# Substitutions in a minibinder against PTS sugar transporter subunit IIA

The target was PTS sugar transporter subunit IIA from Desulfomicrobiaceae.

Target sequence: MQFSEFLHPSHVLPELSARTKTEVLAELVRPVIPLFPSVSPEAVVQILLERERLGSTAIGDGIAIPHGNVDGLDHIAVVVGRSTQGVEFDSVDHKPVHIITLVLAPAGGAGMHLKVLASLARLLRDVNFRQSFLSAPPSQLFELMTSYPLA

Starting binder: MSEREREERRLRRIIRESREQIAEVLEHLREELRERAEEIRAKAARVRELSSEELARMVREVISEIAAVYNFYASELRYYMRRLLEAARRLAQ

Modelled complex:
Amino acid sequence: MQFSEFLHPSHVLPELSARTKTEVLAELVRPVIPLFPSVSPEAVVQILLERERLGSTAIGDGIAIPHGNVDGLDHIAVVVGRSTQGVEFDSVDHKPVHIITLVLAPAGGAGMHLKVLASLARLLRDVNFRQSFLSAPPSQLFELMTSYPLA
Amino acid sequence: MSEREREERRLRRIIRESREQIAEVLEHLREELRERAEEIRAKAARVRELSSEELARMVREVISEIAAVYNFYASELRYYMRRLLEAARRLAQ
Repeated sequence: MQFSEFLHPSHVLPELSARTKTEVLAELVRPVIPLFPSVSPEAVVQILLERERLGSTAIGDGIAIPHGNVDGLDHIAVVVGRSTQGVEFDSVDHKPVHIITLVLAPAGGAGMHLKVLASLARLLRDVNFRQSFLSAPPSQLFELMTSYPLA
Repeated sequence: MSEREREERRLRRIIRESREQIAEVLEHLREELRERAEEIRAKAARVRELSSEELARMVREVISEIAAVYNFYASELRYYMRRLLEAARRLAQ
């Protein structure tokens, strides 16, 4: 599995401006709005917030992987964001998150998005990858994400 | 159909879907653990070729990979279990 199947260069946001969970979810949704024309961006953010309500997708070490199912998608879409300043994301360690990777999946489908999510969680918890990603110039972030092997 | 009947249908659908998603999480966890076991077995076959430093690094990597698999699937399982329980409690009211 390669993230190049799910990640377009325009879906890498090298410096997020948001400070809060709701703001960052809205910011991450913007590049993929064309993929779900029958559902408003605000409705997608609410889907993501409902998932967060029953348990934050912040997995520690400054990482969050917000995800949800959206009507109108026919494939998994991934958006990767970096925040130097940090975003308040209700992490259990009470620290801000600096890497936020949004995963949107087709409604009614279960299975394939779990494998993508598991692979992302494994990649982002790798300390060497994370340090490389946080320190890299913006122009290198897409290549970093797409050149690492996923299981 | 009354408002109560419509809500009960919605809650029963959430329960059914959450049960299906729990089954998917468990199936993926089993598959992932099988794959990790195969990788660990292959690494173990090379133990005799490793220095003490290389062996220590391999052990840390193996433990980190197992923890990542566990933490991810535990988080997803917890989410669907909470969703199921919330719907079941509302249905019982």

Every structure and binding change described here was predicted by a computational model, not observed.

## Phenylalanine 72 to methionine, tyrosine 79 to glutamine

By the model, this mutant was less likely to bind than the starting design, our initial reference. On the binder's second helix, Phe72 had rested against target Leu117 and Ala118, and Tyr79 against target Arg51 and Leu54. The mutant could not be placed reliably, and losing either ring might explain why.

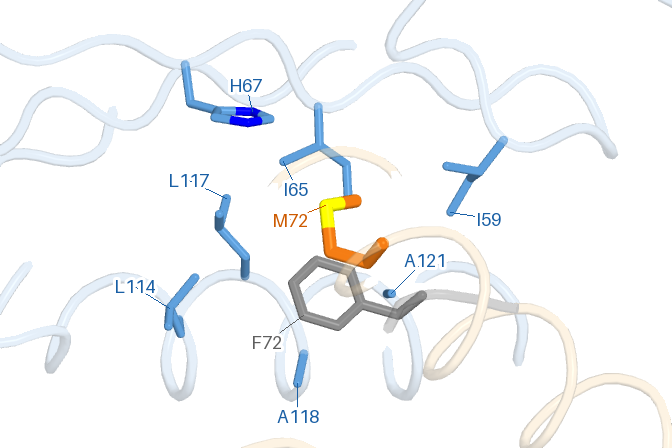
Phenylalanine 72 to methionine near target Leu117 and Ala118, with the old side chain gray, the new one orange and target residues blue. These views use one predicted model apiece and draw its polar contacts as dashes; the text follows the consensus of the predictions, so the two can differ.

## Glutamate 24 to methionine, tyrosine 79 to phenylalanine

The predicted chance of binding hardly moved. On the first helix, Met24 kept glutamate's contact with target Ala110 and added Gly111 and Leu114. Phe79 still lay against target Arg51 and Leu54, suggesting that tyrosine's hydroxyl was dispensable. We kept the reference.

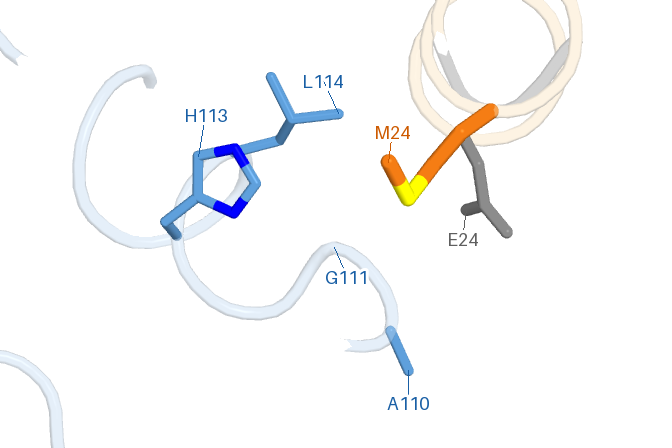
Glutamate 24 to methionine, with target Ala110, Gly111 and Leu114.

## Arginine 36 to aspartate, glutamate 65 to aspartate, phenylalanine 72 to isoleucine, glutamate 86 to glutamine

The model rated this mutant about as likely to bind, so it was set aside. Asp36 turned a repulsion with target Arg122 into a salt bridge, and Asp65 preserved glutamate's bridge to that arginine. Ile72 held target Leu117 but traded Ala118 for Ala121. Gln86 gave up both a bridge to target Arg53 and an unfavorable approach to Glu50. Gains and losses may have cancelled.

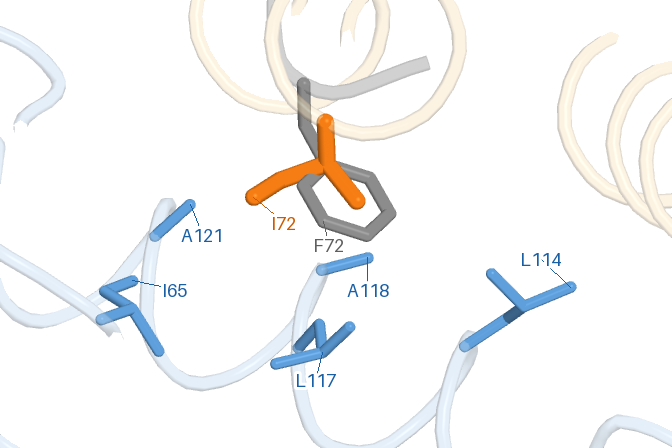
Phenylalanine 72 to isoleucine, with target Leu117, Ala118 and Ala121.

## Arginine 36 to alanine, glutamate 76 to aspartate

Binding became less likely, by the model, and no dependable pose emerged. Glu76, on the second helix, had formed a salt bridge with target Arg51 and a hydrogen bond with His67. Shorter aspartate might not have reached them, though the loss of binder Arg36 could also have mattered.

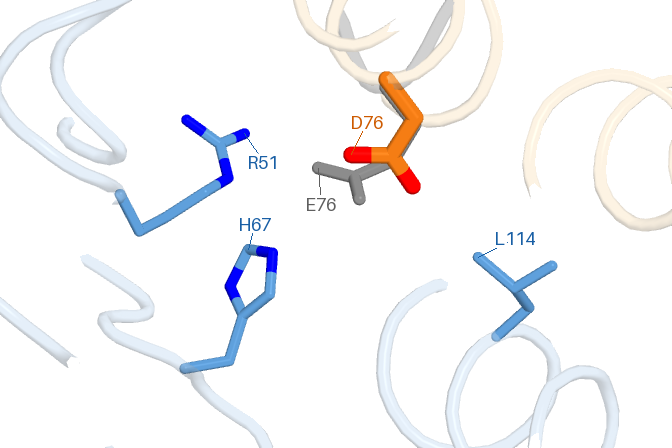
Glutamate 76 to aspartate, laid onto the reference pose, with target Arg51 and His67.

## Arginine 36 to glutamine, asparagine 71 to glutamate

This pair left predicted binding essentially unchanged and was dropped. Gln36 removed the like charge beside target Arg122 without making a lasting contact. On the second helix, Glu71 only grazed target Arg125, where asparagine had held no partner.

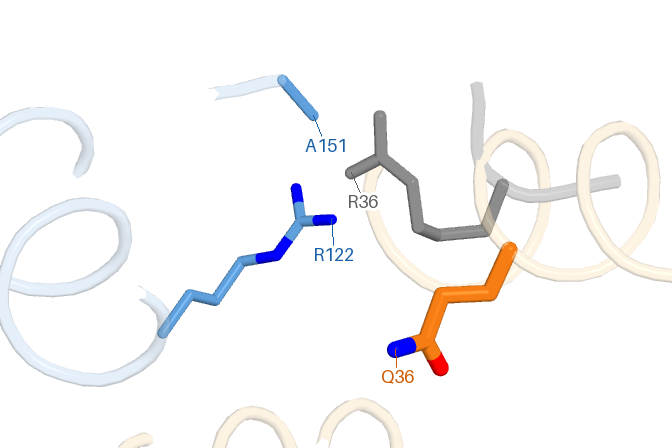
Arginine 36 to glutamine, with target Arg122 and Ala151.

## Histidine 28 to threonine

The mutant was neither more nor less likely to bind, by the model, and the reference stayed. His28, on the first helix, had touched target Leu114 and hydrogen-bonded to the backbone of Gly111. Thr28 sat against target Leu114 and Lys115 while binder Glu24 took over the hydrogen bond, perhaps compensating.

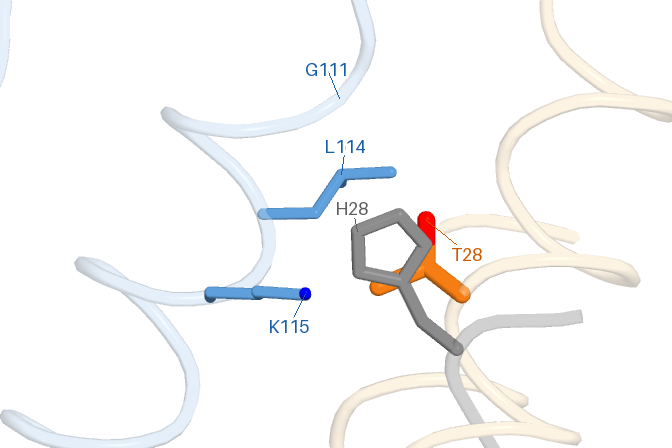
Histidine 28 to threonine, with target Gly111, Leu114 and Lys115.

## Glutamate 32 to glutamine, glutamate 76 to lysine

Here the model made binding far less likely and offered no trustworthy pose. Lys76 put a positive charge where glutamate had paired with target Arg51, so repulsion was a plausible cause. Gln32, however, also removed an acid near target Arg122, and we could not separate the two.

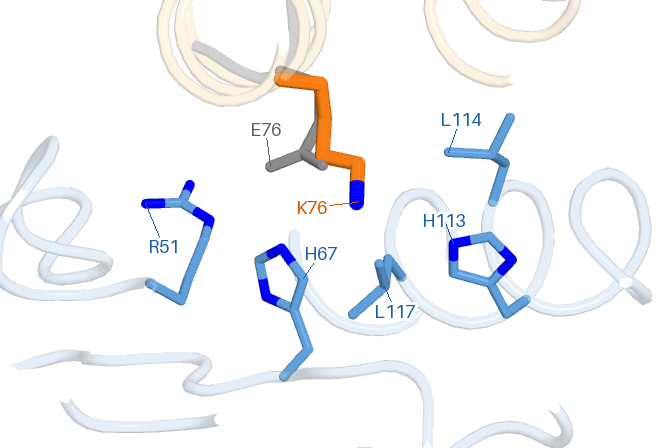
Glutamate 76 to lysine, with target Arg51, His67 and Leu114.

## Tyrosine 73 to methionine

This substitution lowered the modelled likelihood of binding. Tyr73, on the second helix, had leaned on target Ala118, whereas methionine only brushed Ala118 and Leu114. Binder Phe72 lost Ala118 too, so the ring may have helped seat its neighbor.

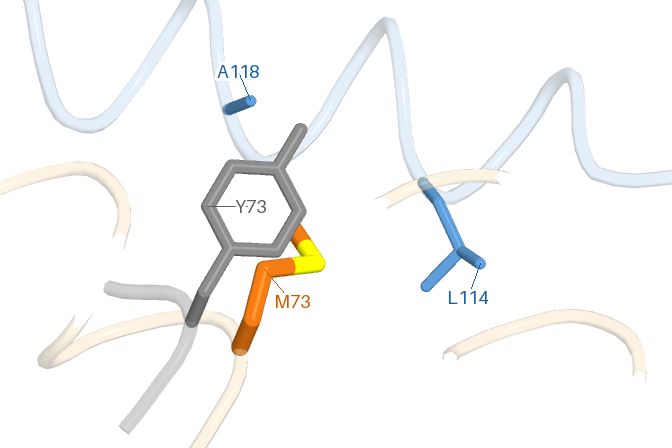
Tyrosine 73 to methionine, with target Leu114 and Ala118.

## Tyrosine 79 to lysine

The model judged this mutant less likely to bind. Lys79 kept target Leu54 and hydrogen-bonded to target Asn69, but left Arg51. The binder shifted, and its Phe72 came away from target Leu117 and Ala118. Alongside the phenylalanine and glutamine mutants, this suggested that position 79 favored an aromatic ring.

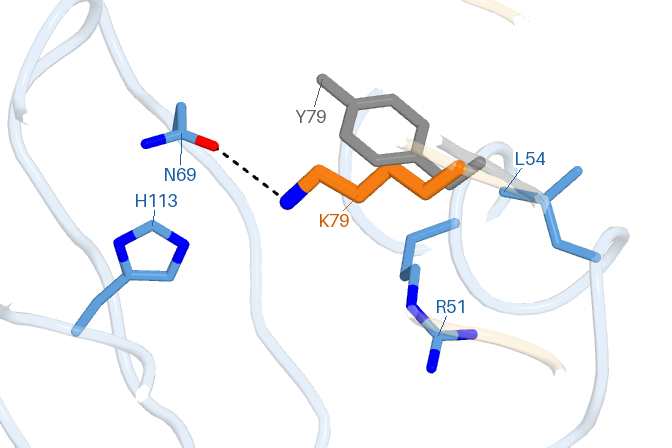
Tyrosine 79 to lysine, with the old binder laid onto the new pose, near target Arg51, Leu54 and Asn69.

## Glutamate 24 to leucine, histidine 28 to glutamate, glutamate 32 to aspartate, alanine 68 to valine

Together these made the binder more likely to bind, by the model, and the mutant became the reference.

The pose moved. Glu28 exchanged histidine's backbone hydrogen bond for salt bridges to target Lys115 and Arg122. Asp32 bridged target Arg122 and Arg125, where glutamate had scarcely reached Arg122. On the second helix, Val68 nestled against target Ile59, Asp61 and Arg125, while alanine had made no stable contact. Leu24 left target Ala110 and only skimmed Gly111 and Leu114.

Acids facing a basic target helix made chemical sense, as did the added nonpolar bulk, but no substitution could be credited alone.

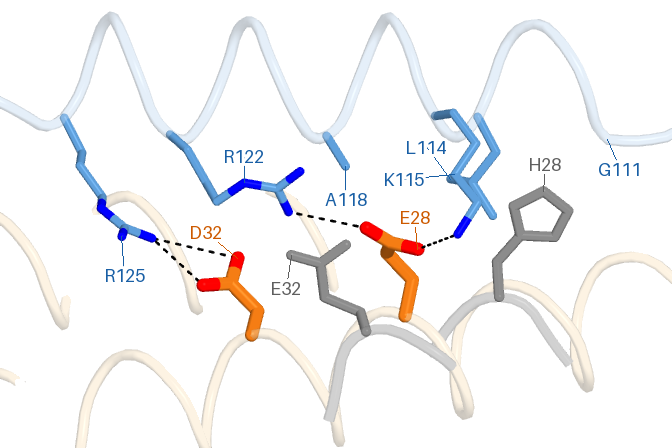
Histidine 28 to glutamate and glutamate 32 to aspartate, with target Lys115, Arg122 and Arg125.

## Glutamate 76 to leucine

The predicted likelihood of binding rose, and we carried this mutant forward. Leucine surrendered the salt bridge to target Arg51 and the hydrogen bond to His67, making only light contact with those residues, Leu114 and Leu117. Elsewhere, binder Glu31 gained a bridge to target Lys115.

Why would that help? Burying a charge costs hydration, so this partly nonpolar site may have preferred leucine. That would fit the aspartate and lysine mutants, although both carried a second substitution and preceded the shift in pose.

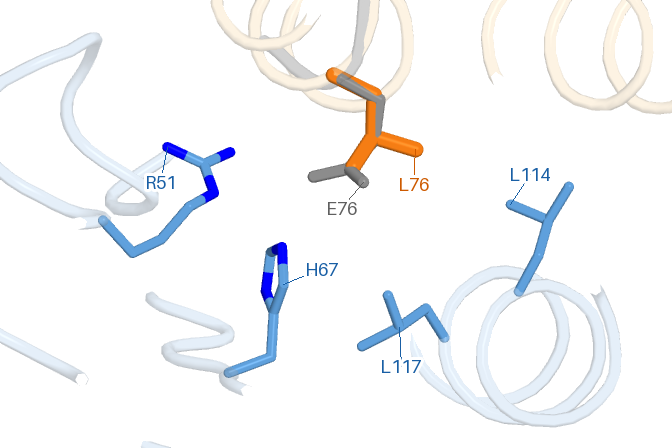
Glutamate 76 to leucine, with target Arg51, His67, Leu114 and Leu117.

## Valine 59 to glycine, valine 69 to leucine

By the model, this mutant was more likely to bind, and it replaced the reference. Both positions lay on the second helix. Binder residue 59 had no persistent target contact either way, and Leu69 lay against target Arg125 as valine had. Binder Arg36 moved away from that arginine, but the new Glu31 bridge vanished. The contacts did not clearly explain the gain.

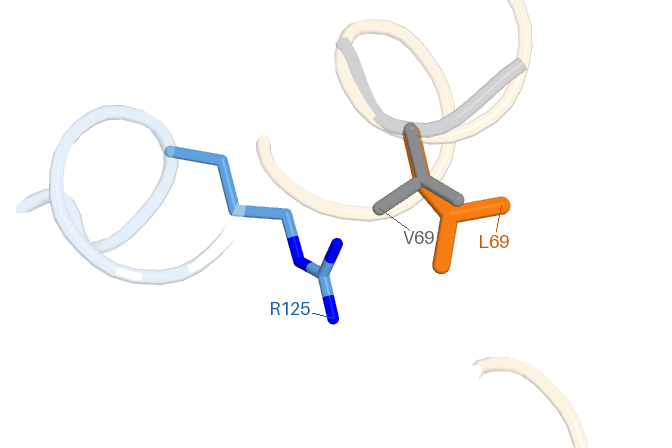
Valine 69 to leucine, with target Arg125.

## Arginine 30 to alanine, glutamate 61 to aspartate

This mutant was far less likely to bind, by the model, which could not position it with confidence. Binder Glu61 had rested on target Val127, while Arg30 had no regular partner on the target. Shortening the acid may have cost that contact, or removing the arginine may have unsettled the binder itself.

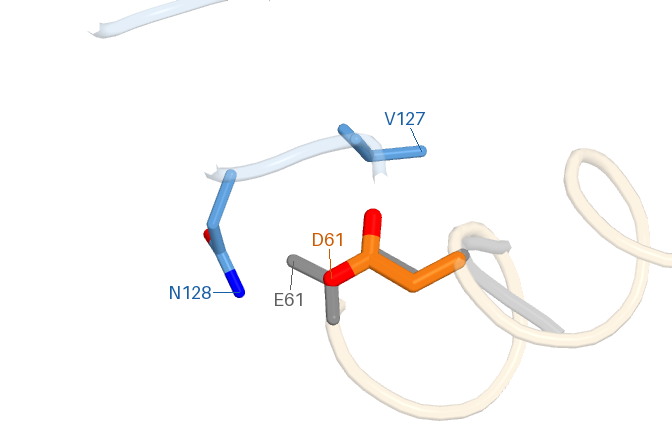
Glutamate 61 to aspartate, laid onto the reference pose, with target Val127 and Asn128.

## Arginine 36 to glutamate

The model saw little difference in the chance of binding, so the reference stood. Glu36 formed a salt bridge with target Arg125, where arginine had no consistent contact. Binder Asp32 already paired with Arg125, so another acid may have been redundant.

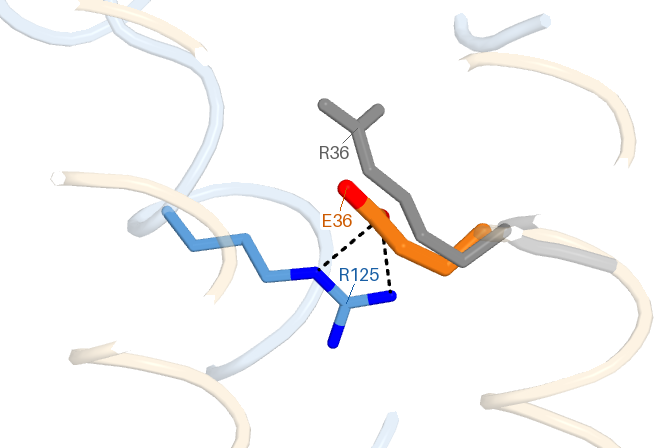
Arginine 36 to glutamate, with target Arg125.

## Glutamate 35 to leucine, leucine 69 to aspartate

These substitutions left the mutant less likely to bind, by the model. Leu35, on the first helix, touched target Arg122 but lost glutamate's salt bridge. Asp69 and binder Glu39 gained bridges to target Arg125, though binder Arg36 also crowded it. The new bridges apparently did not repay the loss of the Glu35 bridge, the nonpolar Leu69, or both.

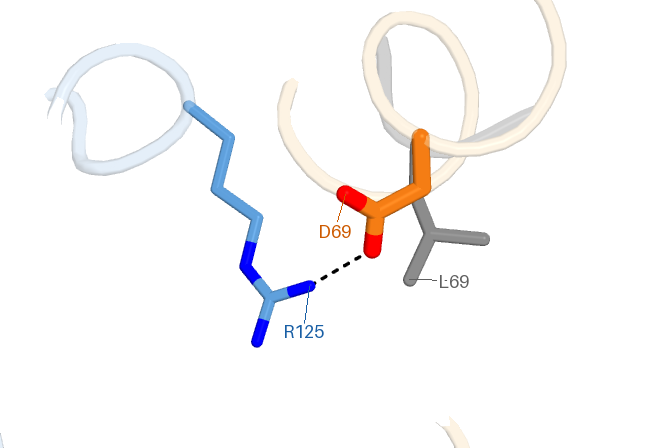
Leucine 69 to aspartate, with target Arg125.

## Tyrosine 80 to histidine

Predicted binding stayed about level, and histidine was not adopted. Tyr80, on the second helix, had only glanced against target His113, and His80 lost that contact, suggesting a peripheral position. Binder Asp32 also lost its bridge to target Arg122 without evident cost.

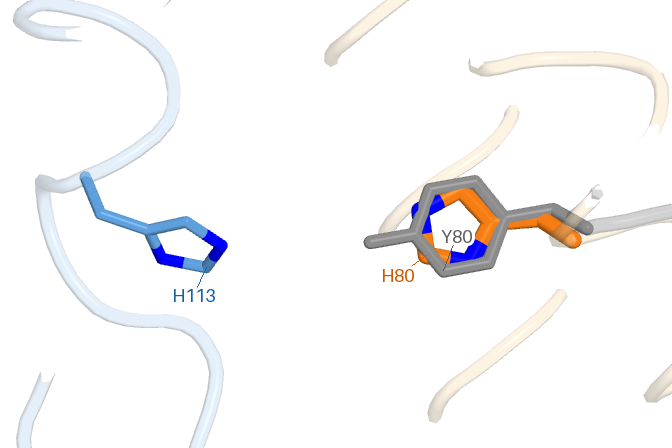
Tyrosine 80 to histidine, with target His113.

## Arginine 78 to threonine

Binding was about equally likely, by the model, and we retained the reference. On the second helix, both side chains made just slight contact with target Leu54, so neither probably contributed much.

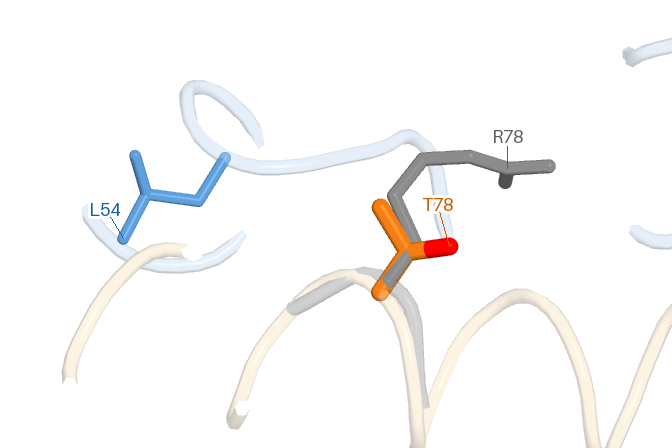
Arginine 78 to threonine, with target Leu54.

## What the predictions favored

The best design carried Leu24, Glu28, Asp32, Gly59, Val68, Leu69 and Leu76. By the model, it was far more likely to bind than the starting design, and its interface was confidently predicted.

Final binder: MSEREREERRLRRIIRESREQIALVLEELREDLRERAEEIRAKAARVRELSSEELARMGREVISEIAVLYNFYASLLRYYMRRLLEAARRLAQ

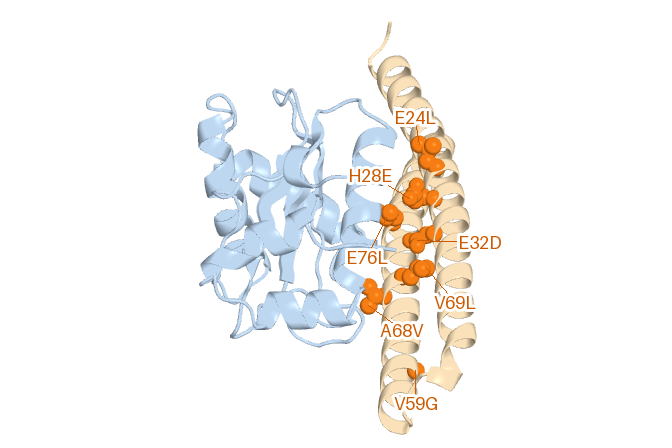
The final complex, with the target pale blue, the binder pale orange and side chains that differ from the start as orange spheres.

The predictions favored acids on the first helix, with binder Glu28, Asp32 and Glu35 facing target Lys115, Arg122 and Arg125. Another acid at position 36 added little.

On the second helix, they favored nonpolar side chains. Binder Phe72 met target Ile59, Ile65, Leu117, Ala118 and Ala121, with Val68 and Leu69 against target Arg125 and leucine preferred at 76. Aromatic rings suited position 73 and position 79, beside target Arg51 and Leu54. Around this core, binder Glu61 and Glu65 lay against target Val127, while Ser64, Asn71, Ser75 and Arg82 supplied hydrogen bonds.

The predictions argued against methionine at 73, lysine at 79 and a charge at 76. More tentatively, since the substitutions came in pairs, they discouraged aspartate at binder positions 61 and 69, and the removal of Arg30 or Glu35.